Target, a globin from Pseudomonadota: MAADLAVSTAVERSLELAAEKAGDLTPLVYARLFAEQPKVEALFWRDKTGSIRGEMLSRVFEAILDFVGERQYAEHLIKASVFVHAEYDVPPDIFRTFFRVVANTVREVLGDAWTADIDTAWAAMLAELDSYVEAA

Starting design, a 91-residue minibinder: SYKELFKKIFKLIDKIKDPEEKRKMIRHIKKYEKLLEETNDPKMKKIIYRILSDLAVLLFFLLLKNGDMDEKTIIKEMKEIRKMIEEFINQ

Predicted structure:
Amino acid sequence: MAADLAVSTAVERSLELAAEKAGDLTPLVYARLFAEQPKVEALFWRDKTGSIRGEMLSRVFEAILDFVGERQYAEHLIKASVFVHAEYDVPPDIFRTFFRVVANTVREVLGDAWTADIDTAWAAMLAELDSYVEAA
Amino acid sequence: SYKELFKKIFKLIDKIKDPEEKRKMIRHIKKYEKLLEETNDPKMKKIIYRILSDLAVLLFFLLLKNGDMDEKTIIKEMKEIRKMIEEFINQ
């Protein structure tokens, strides 16, 4: 209970602080994703305004906030999403990559504000989200 | 009603030009339409609406990626679908 609340608070604080420092994280997240995965960038050629990218990232943040909070839907959502995306040739590893890219983007934005408790909380969350991807 | 949501989603699916992509999306959307009709548990209904929200974003991604629908129209439709789903989740 207390440890779960501390993890929830640390992830939430880091996201709030990242938004304060950088505003909309969408351009930063996708810049890192495309640098690491150049073939993925080609899939977004027609997304000129970044609106699809923004909606995708919104859904990821909603799932993260559910996971660290009340855990009403995040596991079901991630498993269903991985299954459906695999039928459209989006491999499960893209989900792992995306979660890690989000974490690394927040870390970069926070800089020295990325404290040990934030690092521990994100690592624990990513490990569990990875297990949902593996089980899908 | 959620019937209007599904009518709107199926009209968007009709825009998919690739027949295999269309058949796959129909199968997925119909699965969740059936689950929503069969479940009485409000918690499970909210889960289904969250999954539908994710599927809708994937649908819009496919329509855009393949050039089946222009970005301006997609943005408008995406906002409408998001609003409809949020209303059901927040009931």
């Amino acid at each position: 209970m207390a440890a779960d609340l501390a993890v929830s608070t640390a992830v939430e604080r880091s996201l709030e602080l990242a938004a304060e420092k950088a505003g909309d994280l969408t351009p930063l997240v996708y810049a890192r994703l495309f640098a690491e995965q150049p073939k993925v960038e080609a899939l977004f050629w027609r997304d000129k305004t970044g609106s699809i990218r923004g909606e995708m990232l919104s859904r990821v943040f909603e799932a993260i906030l559910d996971f660290v909070g009340e855990r009403q839907y995040a596991e079901h959502l991630i498993k269903a999403s991985v299954f459906v995306h695999a039928e459209y040739d989006v491999p499960p590893d893209i989900f792992r990559t995306f979660f890690r890219v989000v974490a690394n983007t927040v870390r970069e934005v926070l800089g020295d504000a990325w404290t040990a408790d934030i690092d521990t909380a994100w690592a624990a969350m990513l490990a569990e989200l990875d297990s949902y991807v593996e089980a899908a | 009603s959620y019937k209007e949501l599904f009518k709107k989603i199926f009209k968007l699916i009709d825009k998919i030009k690739d027949p295999e992509e269309k058949r796959k999306m129909i199968r997925h959307i119909k699965k969740y339409e059936k689950l929503l009709e069969e479940t009485n548990d409000p918690k499970m209904k909210k889960i289904i609406y969250r999954i539908l929200s994710d599927l809708a974003v994937l649908l819009f991604f496919l329509l855009l990626k393949n050039g089946d629908m222009d970005e301006k129209t997609i943005i408008k439709e995406m906002k409408e679908i998001r609003k409809m789903i949020e209303e059901f989740i927040n009931q």

The site comprised the target's 43–62 and 72–88 stretches, mostly helical, with a loop at 46–50. The binder laid helix 3 across it, flanked by helix 2 near target Y88 and helix 4 near that loop. All structures and binding effects here were model predictions, and experiments might show otherwise.

Below, the parent is the best design so far, and residues are the binder's unless marked as the target's.

## Trial 1

R50Y/D54E/L64W replaced a salt bridge to target E62, a hydrogen bond to target S81 and a leucine against target R46, D47 and I52. In predicted binding, this was a large step backward. Both polar links vanished, and although W64 reached target F44, neighbouring K65 and E71 lost backbone hydrogen bonds. The indole may have crowded the target loop.

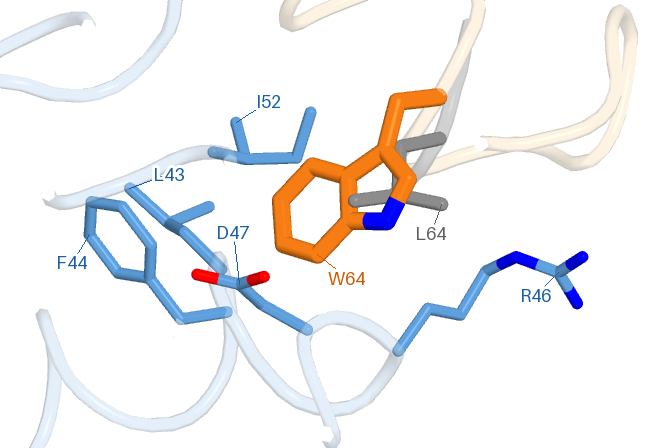
L64W beside target F44, R46, D47 and I52, with the old side chain gray, the new one orange and target residues blue. The close-ups each come from a single predicted structure, whose polar contacts are dashed; the discussion ignores those that don't recur across predictions.

## Trial 2

F61N/I74T changed a ring nestled among target L43, F44, I52 and M56, and an isoleucine grazing target I52. All told, the variant was predicted to bind far more weakly. N61 left that hydrophobic patch to hydrogen-bond with target Y88, which E21 released, and T74 made no lasting contact. Lost nonpolar packing probably contributed.

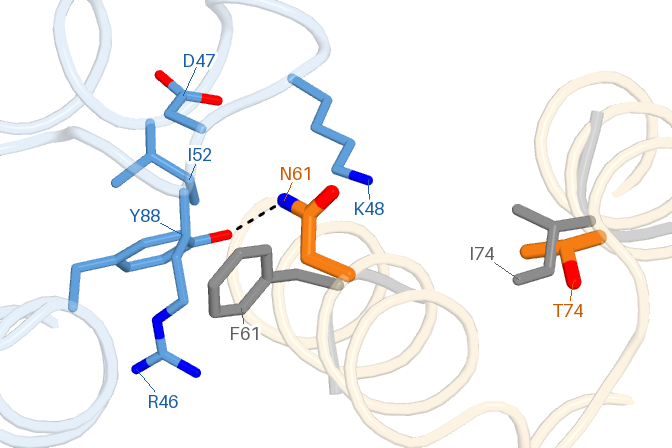
F61N/I74T near target I52 and Y88, with the old binder laid onto the new pose.

## Trial 3

S53L/L58F altered a serine hydrogen-bonded to target R59 and a leucine against target H85 and Y88. The model flagged an affinity gain, and this became the parent. L53 lay against target R59, F58 additionally reached target V84, and I51 and I74 picked up packing. Greater nonpolar coverage plausibly helped, though neither swap was tested alone.

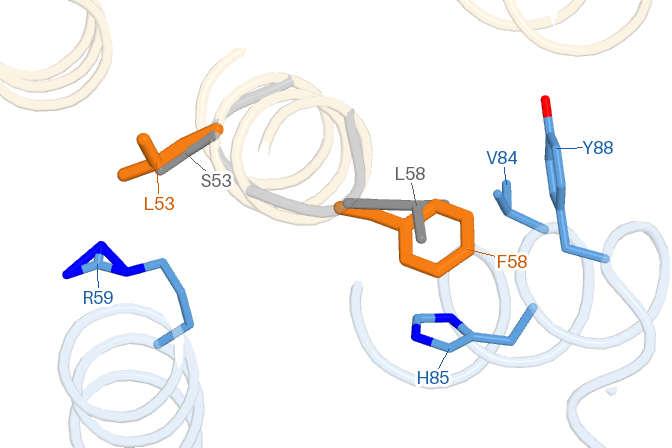
S53L/L58F with target R59, V84, H85 and Y88.

## Trial 4

In H28Y/R50M, the histidine had touched target F83 and V84 and hydrogen-bonded to target E87, while the arginine had paired with target E62. The combination was classed as affinity-reducing in the prediction. Y28 kept the histidine's partners, but M50 could only rest against the glutamate. D54 traded target S81 for a salt bridge to target R59, possibly a poor exchange.

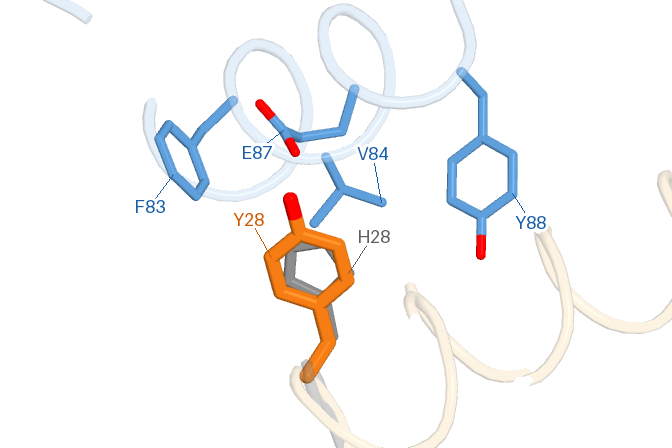
H28Y beside target F83, V84, E87 and Y88.

## Trial 5

K24Y/K65L/N66H replaced lysines hydrogen-bonded to the backbone of target E87 and R46, respectively, and an asparagine skimming target R46. The variant was expected to lose much affinity. The pose shifted: Y24 lay on target A80 and F83, L65 kept only target L43, and H66 brushed target Y88. E21 and M25 lost their backbone bonds to that tyrosine, suggesting that helix 2 had slipped its anchor.

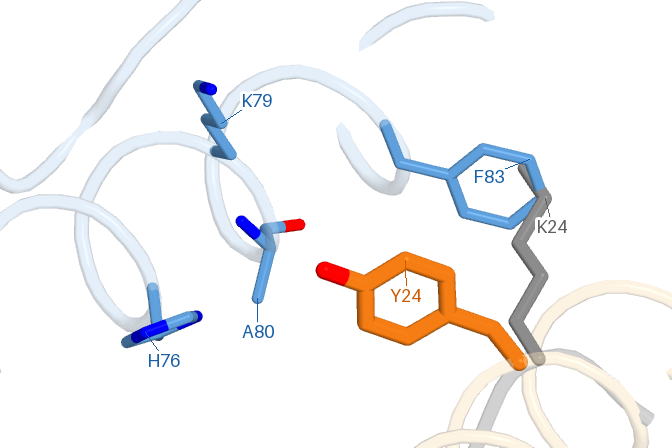
K24Y near target A80 and F83, with the old binder laid onto the new pose.

## Trial 6

F58K/F61E put charges in place of two rings, one on target V84, H85 and Y88, the other in the patch around target F44. Modelled with the target, the variant seemed no different as a binder, and the parent stayed. K58 still lay along target H85 and Y88, but E61 retained only target I52. The contacts did not explain this tolerance.

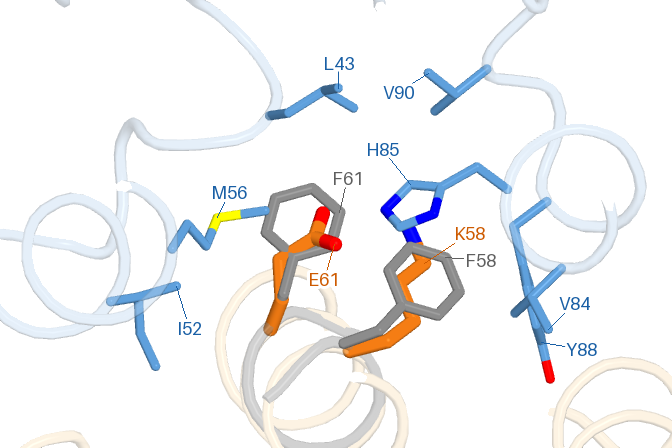
F58K/F61E with target L43, I52, M56, V84, H85 and Y88.

## Trial 7

I51F/F58I/M78G changed an isoleucine on target H76, L77 and A80, the ring at 58, and a methionine on target S51, I52 and E55. For predicted binding, it was a setback. F51 found no new partners, I58 missed target Y88, and G78 lost its hold altogether. Glycine, which removes packing and tends to destabilize helices, was a plausible cause.

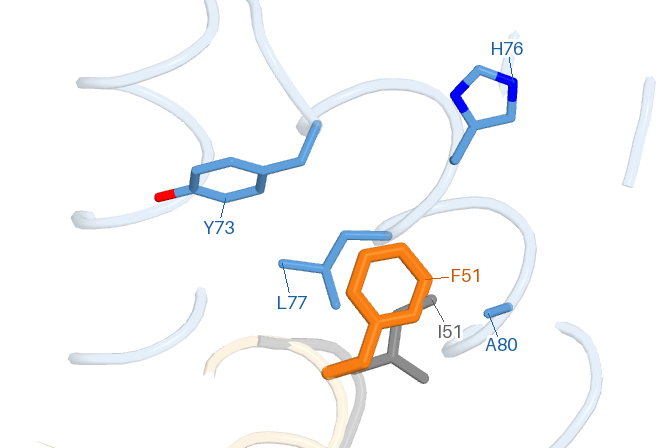
I51F among target Y73, H76, L77 and A80.

## Trial 8

L62Y/K65W placed aromatics where leucine had touched target Y88 and lysine had touched target L43 and bonded through its backbone to target R46. Overall, computed binding was weaker. Both rings kept those contacts, while M78 lost target S51. Extra bulk apparently bought little, but the contacts gave no clear cause.

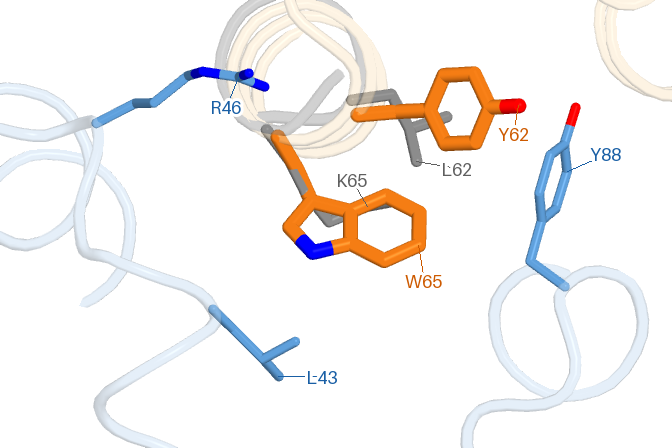
L62Y/K65W beside target L43, R46 and Y88.

## Trial 9

M25F/I47V/R50A altered residues resting on target Y88, on target Y73 and H76, and on target Y73 and E62, respectively. The prediction flagged an affinity loss. F25 and V47 kept their partners, while A50 gave up the salt bridge and made a backbone hydrogen bond to target R59. D54 again abandoned target S81 for R59, which may have cost more than it returned.

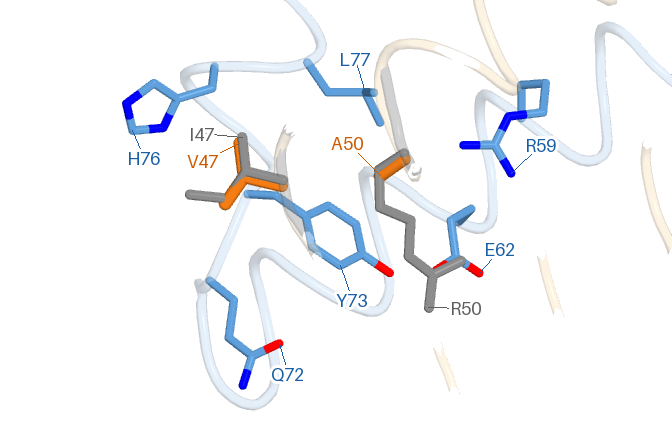
I47V/R50A with target R59, E62, Y73 and H76.

## Trial 10

E21D/F61Y/E86R changed a glutamate on target Y88, the ring in the hydrophobic patch, and a glutamate close to the like-charged target E62. The model classed the set as affinity-neutral, so it was not kept. D21 and Y61 preserved their contacts. R86 formed a salt bridge with target E62 but approached target R59, perhaps exchanging one repulsion for another.

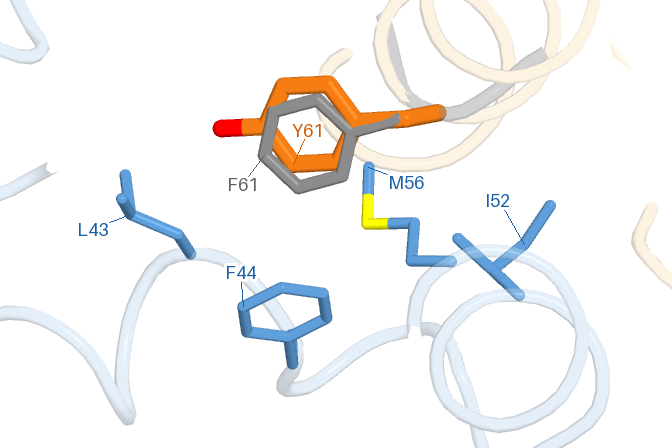
F61Y among target L43, F44, I52 and M56.

## Trial 11

K43L/R50V/V57T replaced a lysine grazing target Q72, the arginine paired with target E62, and a valine on target E55, M56 and R59. The variant was expected to gain affinity and became the parent.

Binder L43 settled on target Q72, V50 lay on target Y73 and L77, and K46 engaged target Q72 and Y73. T57, shaped like valine but bearing a hydroxyl, kept its packing and added a hydrogen bond to target R59. Together these gains seemingly outweighed the lost salt bridge.

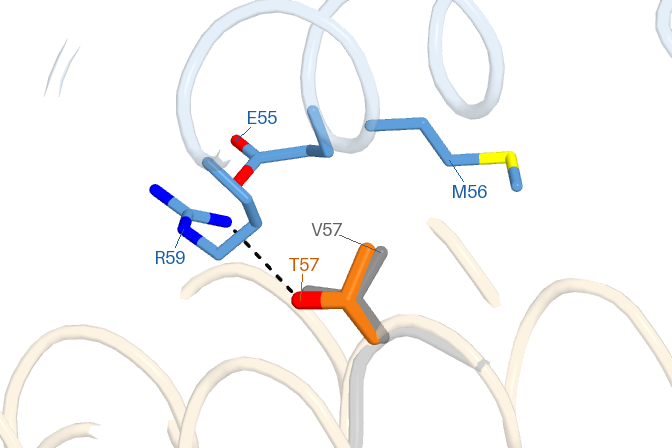
V57T with target E55, M56 and R59.

## Trial 12

K11E/L35M/E38N changed residues in helices 1 and 2 that had no persistent contact with the target. In the modelled complex, binding looked unchanged, and the parent stood. The new side chains also stayed off the interface, the likely reason that even a charge reversal passed unnoticed.

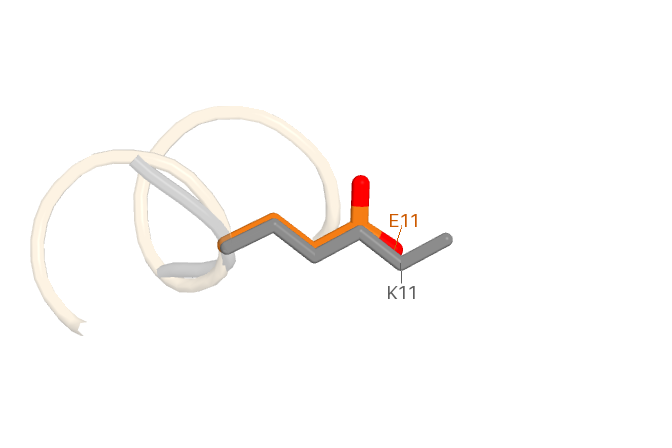
K11E, with no target residue close enough to draw.

## Trial 13

E21N/F60Q/E71D altered the glutamate on target Y88, a ring brushing target I52, and a glutamate hydrogen-bonded to the backbone of target K48 and T49 and to the T49 side chain. Predicted binding took a large step back from the parent.

N21 nearly left target Y88, and D71 exchanged the whole loop network for a salt bridge to target R46. Q60 gained a hydrogen bond to target S51, but T57 lost target R59. Aspartate, one methylene shorter, probably could not reach the loop's donors.

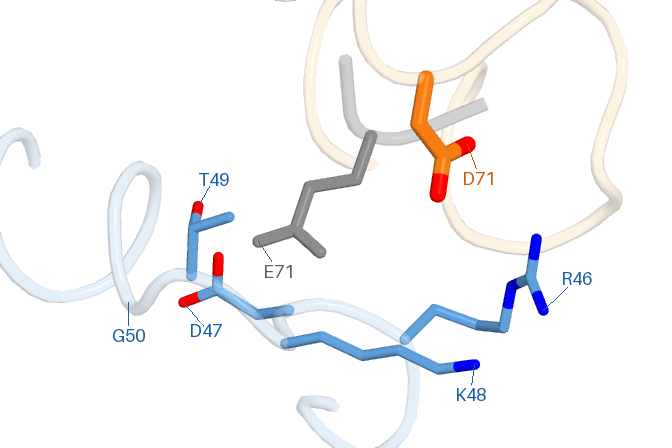
E71D beside target R46, D47, K48 and T49.

## Trial 14

R27K/E37N changed an arginine paired with target E87 and a glutamate off the interface. On balance, the variant was predicted to bind no differently and was set aside. K27 kept the salt bridge and N37 remained out of contact, suggesting that either positive side chain served at 27.

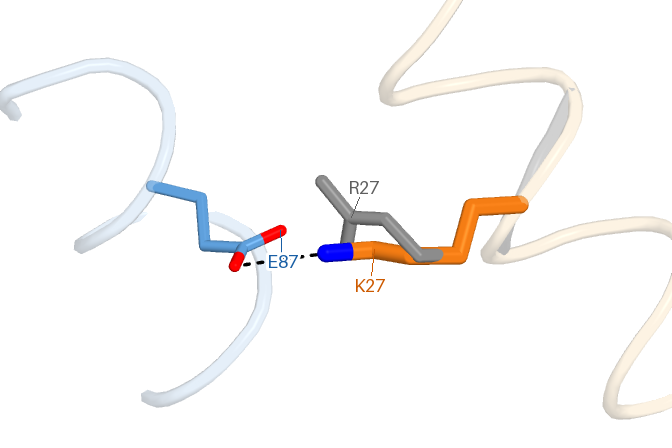
R27K with target E87.

## Trial 15

H28R/V50L lengthened the histidine on target F83, V84 and E87 and the valine on target Y73 and L77. The model flagged a large affinity loss. R28 made a salt bridge with target E87, but L50 lost target L77, and the hydrogen bonds from K46 and T57 disappeared. The longer side chains may have unseated helix 3.

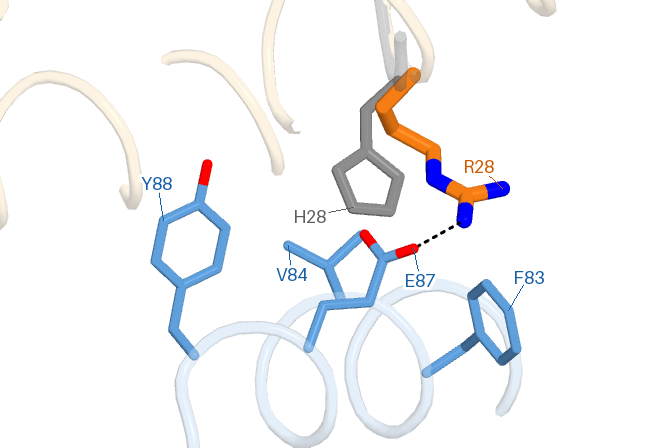
H28R beside target F83, V84, E87 and Y88.

## Trial 16

F61L/L64Q/G67D replaced the ring in the hydrophobic patch, the leucine by the target loop, and a glycine grazing target R46. Its predicted class was affinity-reducing. L61 kept its partners, Q64 hydrogen-bonded to the target backbone, and D67 paired with target R46. However, T57 lost target R59 and K65 lost target L43. The new polar links perhaps failed to repay their desolvation cost.

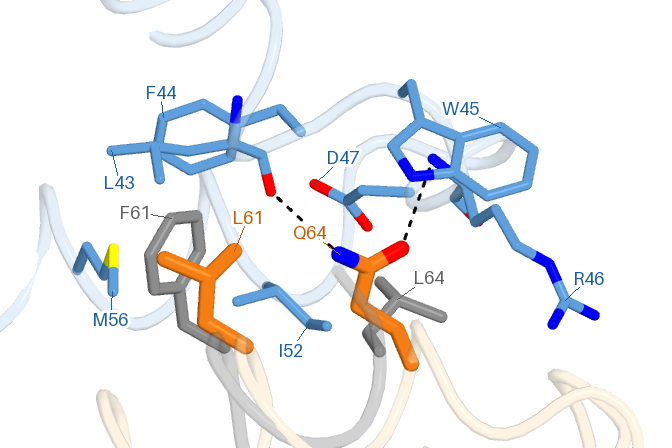
F61L/L64Q with target L43, F44, R46, I52 and M56.

## Trial 17

Y49F/R82K changed a tyrosine without lasting target contact and an arginine paired with target E55. The variant was expected to keep the parent's affinity and was not adopted. F49 stayed clear, and K82 preserved the salt bridge, apparently enough despite its nearness to the positive target R59.

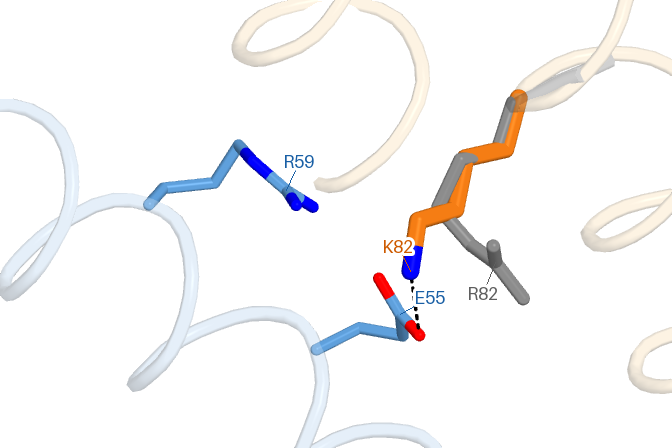
R82K with target E55 and R59.

## Trial 18

M25I/T57V/L62F altered two residues lying on target Y88 and the threonine bonded to target R59. As modelled, the variant seemed a weaker binder. I25 kept its backbone bond but lost its packing, F62 added no partner, and V57 lacked the hydroxyl to bond with target R59. This fitted a useful role for threonine without isolating it.

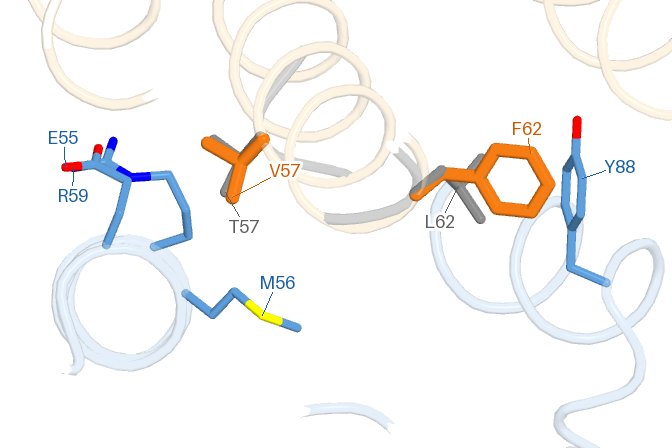
T57V/L62F with target E55, M56, R59 and Y88.

## Trial 19

R82K/E86L changed the arginine paired with target E55 and the glutamate near target E62. In predicted binding, it was neither a gain nor a loss, and the parent remained. K82 again held the salt bridge, while L86 made no lasting contact. The repulsion removed at 86 had probably been minor.

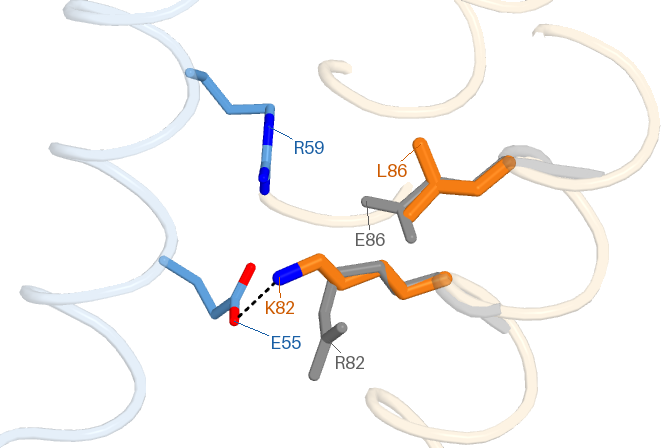
R82K/E86L with target E55 and R59.

## What the target wanted

The best design came from trial 11 and carried K43L/R50V/S53L/V57T/L58F, with a confidently modelled interface and better predicted binding than the start.

Final sequence: SYKELFKKIFKLIDKIKDPEEKRKMIRHIKKYEKLLEETNDPLMKKIIYVILLDLATFLFFLLLKNGDMDEKTIIKEMKEIRKMIEEFINQ

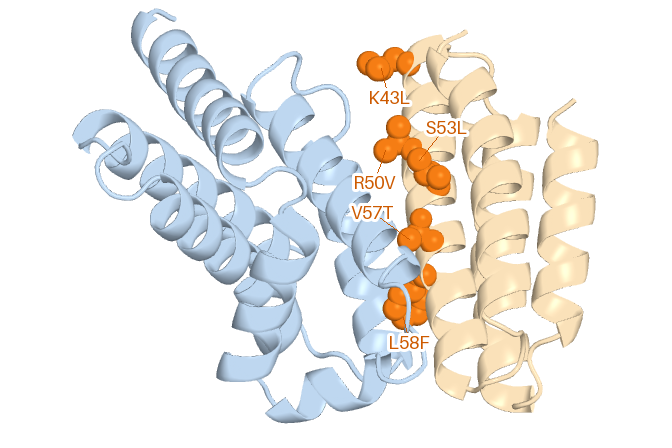
The whole final complex, with the target pale blue, the binder pale orange and side chains differing from the start as orange spheres.

The predictions favored close nonpolar packing along binder helix 3: leucine at 43 against target Q72, compact valine at 50 on target Y73 and L77, leucine at 53 along target R59, and leucine at 64 by the loop. Phenylalanines at 58 and 61 covered the surfaces around target H85 and F44, although one doubly charged replacement was tolerated. M78 added packing from helix 4.

The favored polar contacts were D54 to target S81, T57 to target R59, and a full-length glutamate at 71 reaching target K48 and T49. On helix 2, residues 21, 24, 25 and 28 held the region around target E87 and Y88. Arginine or lysine served at 27 and 82, and charge at 86 seemed to matter little.

Since swaps always came in groups, individual blame remained uncertain. The predictions nevertheless argued against enlarging 28, 62, 64 or 65, shortening 71, placing glycine at 78, or accepting a new salt bridge at the expense of established hydrogen bonds and packing.